The target was the bacterial small ribosomal subunit protein uS17.

Target sequence: MAELQKDTSAATRGENLQRHSRKTRVGMVVSDKMQKTVVVSIERRVQHPVYGKMVRRTKKLKAHDEQNEAKTGDTVRIMETRPLSKDKRWRVVEIIERAR

Starting minibinder sequence: DLIALYNRAIRYLKSLGSDFYVNMIKMKAARAAKRIEETRNDGGLSEREKRREIEEIRRNLRRAIIRIVEIVAAEEHD

A model of the two together, with the target as the first chain:
């Protein structure tokens, strides 16, 4: 868990250990049919429910795209964010390469 | 050198067991190669314009490979 300095008060200096770098992922846009939202395919490491080893799985997730800039086929970087809706907890922060 | 970068990126991603990212990089390189060939055969472009376009395609591929590996590597340190 990443640490963030929150204040300059000596009285509270030691209690600011909570902090967490927002995770980013590289994925491919597989759908851009929704307004301000794209579906992105990513790879995740998950623990196998029986054998306990880490395995890699592809997952599709929704990411916010405020400018409707990302299109199907684009490679994007997405970043974790607060829930923006029931199923949307990521946002597009960079288009790494456009498909066309 | 773009070829050396590509080979290093593929070796690294294979060492992680990531068929997903290996295939992503391979697909991007294949598309870049196709676009370069199309540019070389484009009768509507001067030789200077062809060289400029091919260099841009290569530069964009190089940037994409570097960026993808950087982000993946940072994820693996998490």
């Amino acid at each position: 868990m990443a640490e963030l300095q929150k204040d300059t008060s000596a009285a509270t200096r030691g209690e600011n250990l909570q902090r967490h770098s927002r995770k980013t992922r590289v994925g491919m846009v597989v759908s851009d049919k929704m307004q301000k939202t794209v579906v992105v395919s990513i790879e995740r490491r998950v623990q196998h429910p029986v054998y306990g080893k880490m395995v890699r799985r592809t997952k599709k997730l929704k990411a916010h795209d405020e400018q409707n800039e990302a299109k199907t086929g684009d490679t994007v970087r997405i970043m974790e964010t607060r829930p923006l809706s029931k199923d949307k907890r990521w946002r597009v922060v960079e288009i790494i390469e456009r498909a066309r | 050198d773009l070829i050396a970068l590509y080979n290093r990126a593929i070796r690294y991603l294979k060492s992680l067991g990531s068929d997903f990212y290996v295939n992503m990089i391979k697909m991007k390189a294949a598309r870049a190669a196709k676009r370069i060939e199309e540019t070389r055969n484009d009768g509507g472009l001067s030789e200077r314009e062809k060289r400029r376009e091919i260099e841009e395609i290569r530069r964009n591929l190089r940037r994409a490979i570097i960026r993808i590996v950087e982000i993946v590597a940072a994820e693996e340190h998490d």

All structures and binding outcomes here were computed, not measured.

The first mutant changed Leu16 to Tyr in the binder's first helix, where the backbone hydrogen-bonded to the target's Arg56. As I read the prediction, this was a large loss for binding. Tyr16 kept the bond and packed against Arg56, and the binder's Asp78 gained a salt bridge to the target's Arg25. These contacts did not explain the loss.

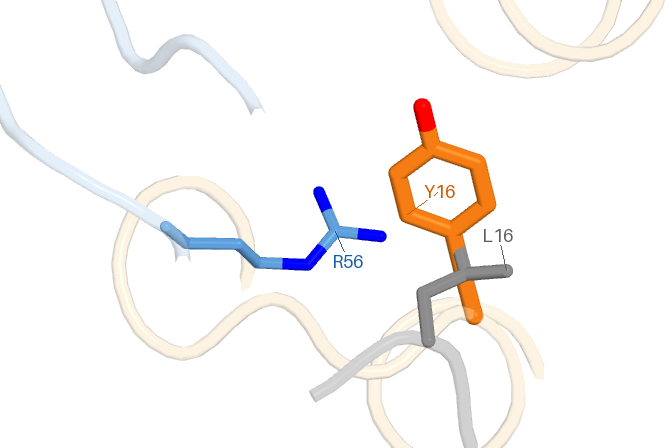
Leu16 to Tyr beside Arg56, with the old side chain gray, the new one orange and target residues blue. Dashes in these pictures mark polar contacts in a single prediction; only those that persist from model to model count as bonds in the text.

The next mutant combined Ser18 to Arg, Ile71 to Leu and Asp78 to Gln. Loop residue Ser18 had hydrogen-bonded to the target's Glu43 and touched Arg56, Ile71 in helix 3 had packed on its Val26 and Arg77, and Asp78 had grazed its Lys23. Adding these replacements was predicted to weaken binding. The pose shifted: Leu71 moved to the target's Ile96, and the binder's Leu16 and Tyr21 lost their hydrogen bonds. Arg18 paired with Glu43 but sat near Arg56, which may have repelled it.

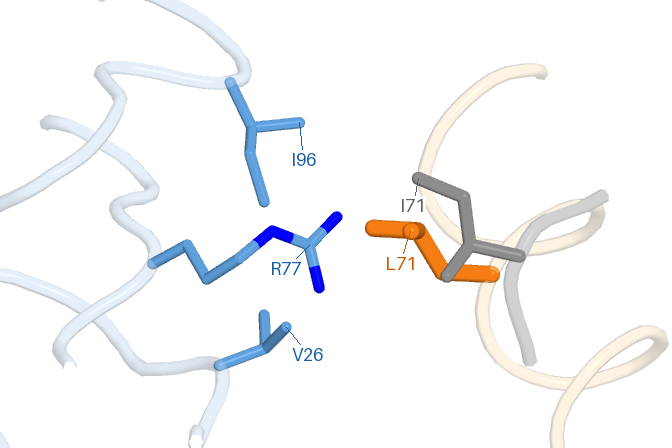
Ile71 to Leu near the target's Val26, Arg77 and Ile96, with the old binder superposed on the new pose.

Arg8 to Ala came with Glu75 to Ile. Arg8 had no stable target contact, while Glu75 in helix 3 lay against the target's Arg25. The pair was a predicted gain for binding and was carried forward. Ile75 still touched Arg25, perhaps suiting the hydrocarbon part of that side chain, though neither replacement was tested alone.

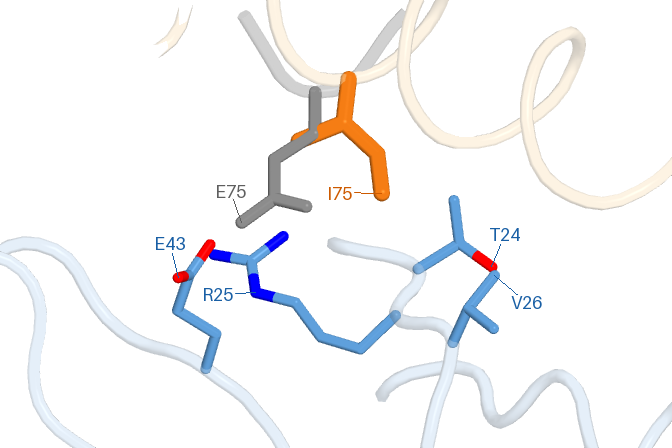
Glu75 to Ile with the target's Thr24, Arg25, Val26 and Glu43.

Ser18 to Asn and Phe20 to Arg altered the binder's hydrogen-bond partner for the target's Glu43 and a helix 2 ring that rested on its Ser41, Ile42 and Glu43. The prediction was a far poorer binder than the best design so far. No reliable pose emerged; a flexible, charged side chain may have been a poor substitute for the flat ring.

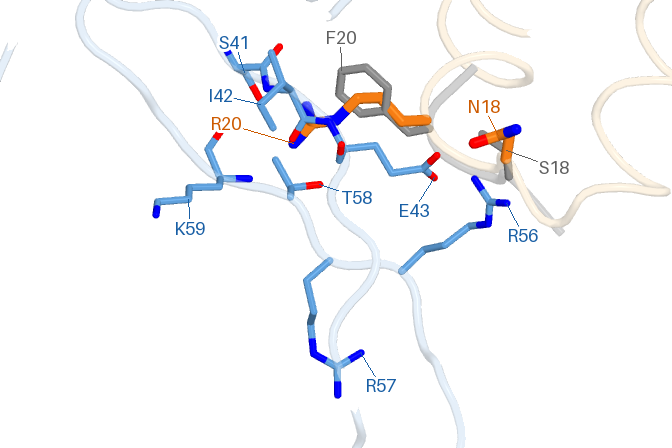
Phe20 to Arg and Ser18 to Asn, overlaid on the earlier pose, near the target's Ser41, Ile42, Glu43 and Arg56.

Ala64 to Glu, Ile75 to Ala and Glu76 to Ser all fell in helix 3, where the old residues met the target's Glu97, Arg25 and Arg56, respectively. Between this mutant and the best design so far, the prediction strongly favored the latter. The mutant could not be placed with confidence. An acid beside Glu97, reduced packing on Arg25 and removal of the Arg56 salt bridge could each have contributed.

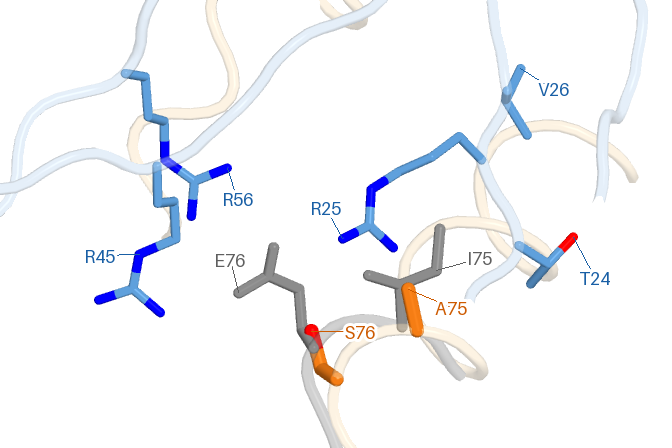
Glu76 to Ser and Ile75 to Ala, overlaid on the earlier pose, near the target's Arg25, Arg45 and Arg56.

Tyr21 to Phe was joined by Leu61 to Gln and Ile66 to Thr. Only Tyr21, in helix 2, had steadily engaged the target, packing on Val26 and Glu43 and hydrogen-bonding to the Val26 backbone. With these replacements, the binder was expected to bind more tightly, and all three were kept. Phe21 preserved the packing without the bond, Gln61 brushed the target's Glu97, and Thr66 made no lasting contact. The hydroxyl seemed dispensable, but the source of the gain was unclear.

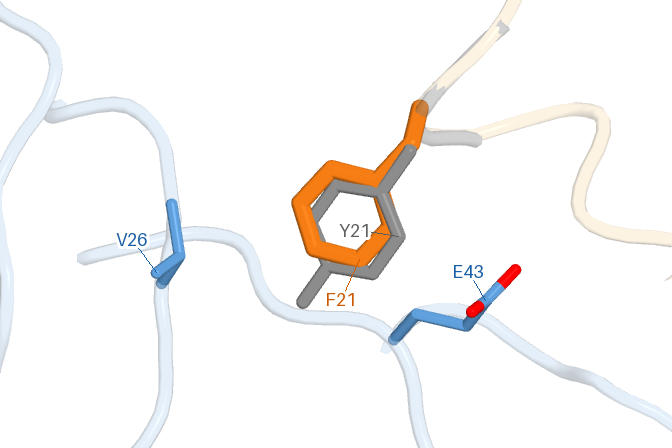
Tyr21 to Phe beside the target's Val26 and Glu43.

Gly17 to His accompanied Phe20 to Met. The loop glycine had grazed the target's Arg56, and Phe20 had covered its Gly27, Ser41, Ile42 and Glu43. To my eye, the computed result was a large loss for binding. The pose was uncertain. Methionine may have lacked the shape to cover that patch, or the loop may have needed glycine's flexibility.

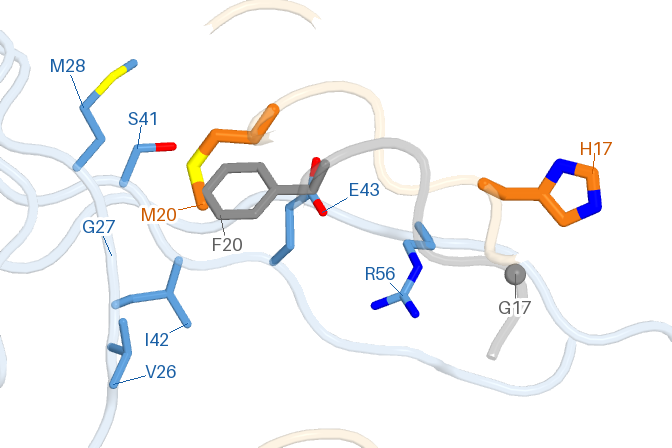
Phe20 to Met and Gly17 to His near the target's Gly27, Ser41, Ile42, Glu43 and Arg56.

Another mutant carried Asp19 to Ile, Phe20 to Tyr and Glu76 to Lys. Asp19 had lightly touched the target's Glu43, beside the patch under Phe20, and Glu76 had formed a salt bridge with its Arg56. Adding this set was expected to make binding much weaker. No dependable pose was found. Lysine would have put a positive charge by Arg56, and the tyrosine hydroxyl may have fitted poorly.

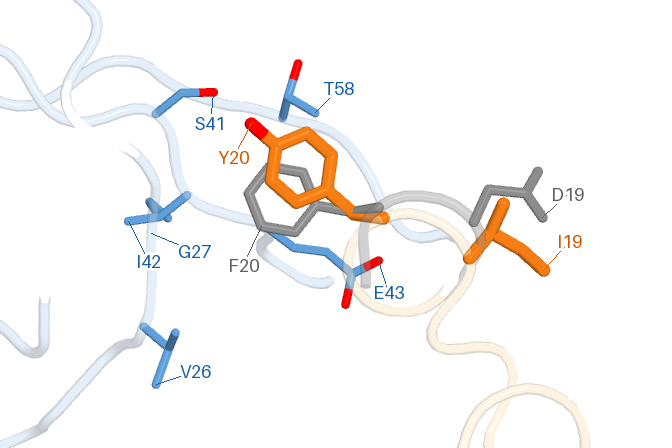
Phe20 to Tyr and Asp19 to Ile, overlaid on the earlier pose, near the target's Gly27, Ser41, Ile42 and Glu43.

Leu16 to Asp returned to the residue whose backbone bonded to the target's Arg56. It was a large predicted loss for binding. Asp16 kept that bond and added a salt bridge, and the binder's Gly17 also bonded to Arg56. Since tyrosine had likewise lost ground despite extra contacts, leucine may have mattered for the binder's own packing.

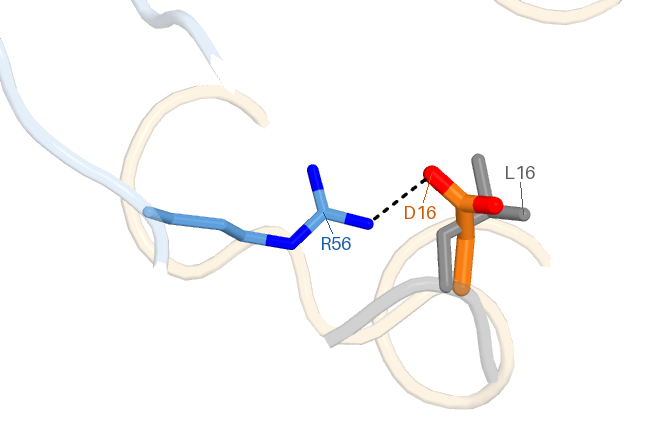
Leu16 to Asp beside the target's Arg56.

Lys28 to Ile replaced a helix 2 residue that hydrogen-bonded to the target's Thr75 and formed a salt bridge with its Glu97. The modelled verdict was a better binder than the best design so far, and Ile28 stayed. It packed against Glu97, while the binder's Arg31 took up the salt bridge and bonded to the target's Gly73 backbone. The binder's Met24 gained packing on the target's Val26, though Ile75 left the target's Thr24. The shorter, nonpolar side chain probably let its neighbors settle more favorably.

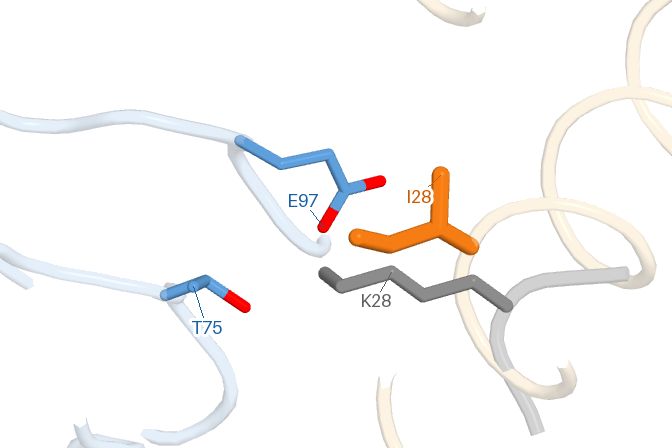
Lys28 to Ile with the target's Thr75 and Glu97.

Leu16 to Tyr was then combined with Arg31 to Ser and Ile68 to Ser. Leu16 had bonded to the target's Arg56, Arg31 had engaged its Gly73, Glu97 and Ala99, and Ile68 in helix 3 had packed on its Thr75 and Ile96. Of the two designs, the best so far was by far the better predicted binder. The mutant had no trustworthy pose. Serine was probably too short for either role, but Tyr16 had already been costly alone.

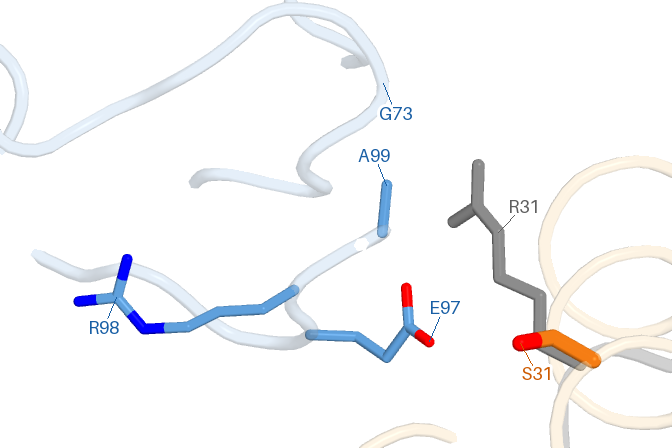
Arg31 to Ser, overlaid on the earlier pose, near the target's Gly73, Glu97, Arg98 and Ala99.

Asn7 to Tyr, Met24 to Ile and Arg59 to Glu came next. Only Met24, in helix 2, had steady target contacts, with Val26, Gly27 and Thr75. With these in place, the binder was predicted to bind about as before, and they were not kept. Ile24 only skimmed Thr75 and the other two stayed clear, suggesting that the methionine's packing was not essential.

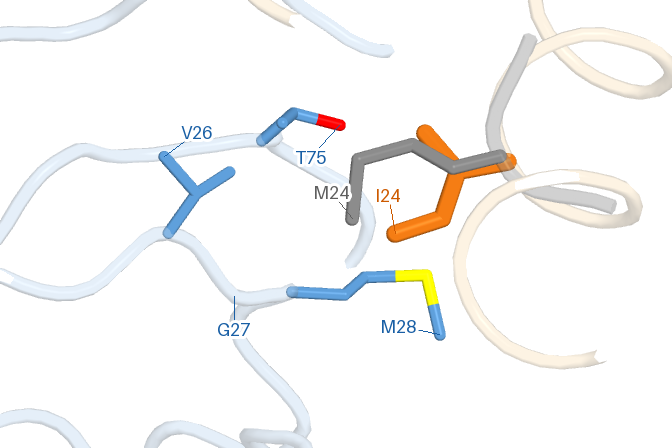
Met24 to Ile near the target's Val26, Gly27, Met28 and Thr75.

Gly43 to Pro altered a binder loop residue with no stable target contact. I read the prediction as a non-event for binding, and glycine remained. Pro43 also stayed off the target, which probably explained the tolerance, although the binder's Ile75 lost touch with the target's Arg25.

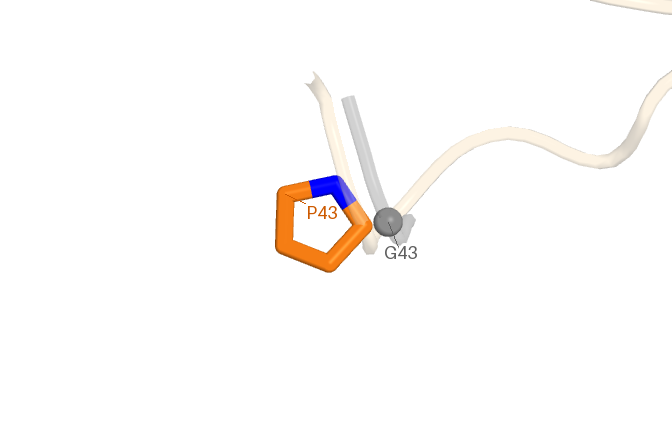
Gly43 to Pro, with no target residue close enough to be drawn.

Glu76 to Tyr replaced the helix 3 acid paired with the target's Arg56. Adding it was predicted to make binding weaker. Tyr76 hardly reached Arg56, and the binder's Ile68 and Ile75 lost packing on the target's Thr75 and Arg25, although its Gly17 gained a bond to Arg56. The salt bridge had probably anchored this end of the helix.

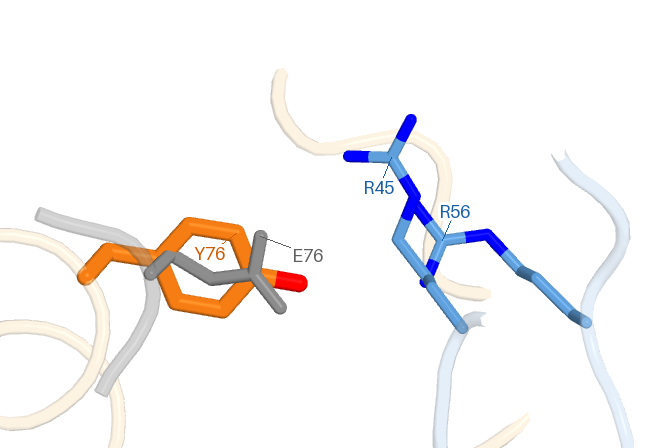
Glu76 to Tyr near the target's Arg45 and Arg56.

Leu16 to Phe, Ser18 to Asn and Phe21 to Leu changed binder residues that met the target's Arg56, Glu43 and Val26, respectively. Together they were a computed loss for binding. Phe16 kept the backbone bond and Leu21 still packed on Val26, but Asn18 lost the hydrogen bond to Glu43. Small serine may have fitted better between Glu43 and Arg56, though the other replacements could share the blame.

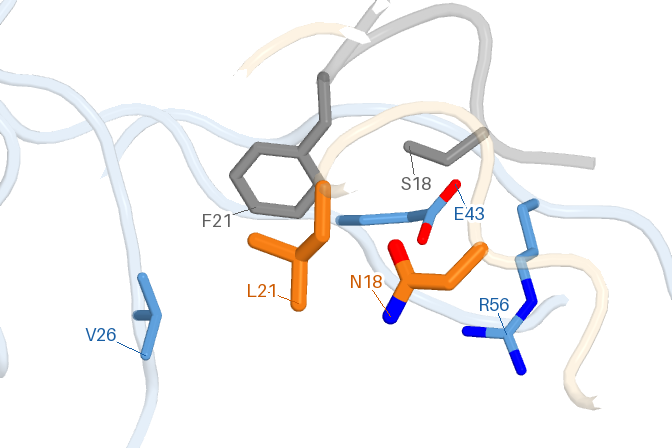
Ser18 to Asn and Phe21 to Leu with the target's Val26, Glu43 and Arg56.

Phe20 to Val came with Arg35 to Asp and Glu76 to Asp. Phe20 had covered its patch, including the target's Thr58; Arg35 in helix 2 had bound the target's Glu97 and the backbone of Arg98 and Ala99; and Glu76 had paired with its Arg56. The forecast was a much poorer binder than the best design so far. No convincing pose resulted. Val20 and Asp76 may have fallen short of their partners, and Asp35 could have repelled Glu97.

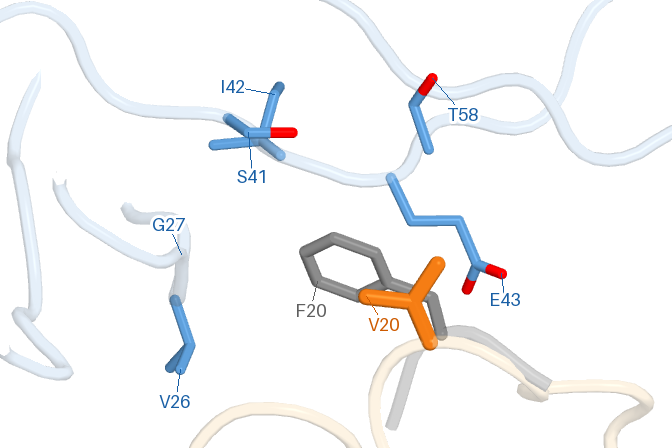
Phe20 to Val, overlaid on the earlier pose, near the target's Gly27, Ser41, Ile42, Glu43 and Thr58.

Phe20 to His and Ile71 to Ala changed the ring on that same patch and the residue lying on the target's Val26 and Arg77. Set against this mutant, the best design so far was much the stronger predicted binder. His20 packed only on Glu43 and Ala71 only on Val26, so the loss plausibly came from reduced nonpolar coverage.

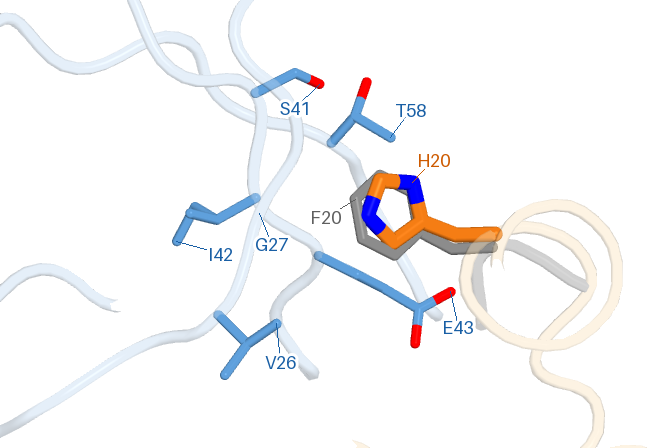
Phe20 to His near the target's Gly27, Ser41, Ile42, Glu43 and Thr58.

The best design overall carried Arg8 to Ala, Tyr21 to Phe, Lys28 to Ile, Leu61 to Gln, Ile66 to Thr and Glu75 to Ile. It had a confidently modelled interface and was predicted to bind far better than the start.

Final sequence: DLIALYNAAIRYLKSLGSDFFVNMIKMIAARAAKRIEETRNDGGLSEREKRREIEEIRRNQRRAITRIVEIVAAIEHD

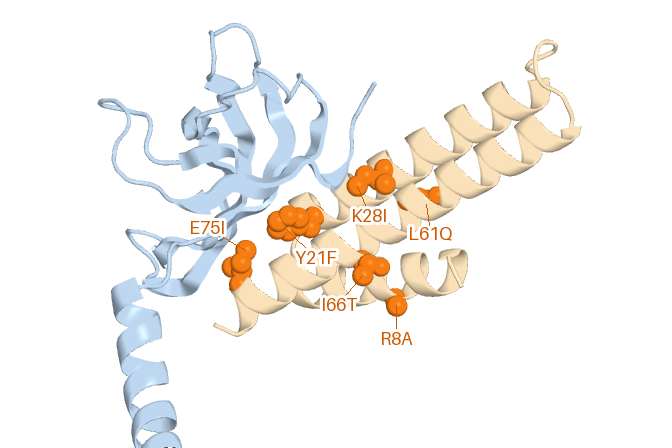
The final complex, with the target pale blue, the binder pale orange and side chains that differ from the start as orange spheres.

The predictions favored nonpolar side chains from helices 2 and 3 laid across the target's strands. The binder's Phe20 covered Gly27, Ser41 to Glu43 and Thr58, and every mutant lacking it fared far worse, though each carried other replacements. Phe21 and Ile71 met the target's Val26, Ile68 its Ile96, Ile75 its Arg25, and Ile28 its Glu97, where isoleucine outperformed lysine.

Around that core, the favored binder residues were Ser18 for the target's Glu43, Glu76 for its Arg56, and Arg31 and Arg35 for its Glu97 and nearby backbone. Leu16 was best left alone, even when a replacement offered more contacts. The predictions argued against shrinking several packing residues at once or placing like charges beside the target's Arg56 or Glu97, although that evidence came from combined replacements.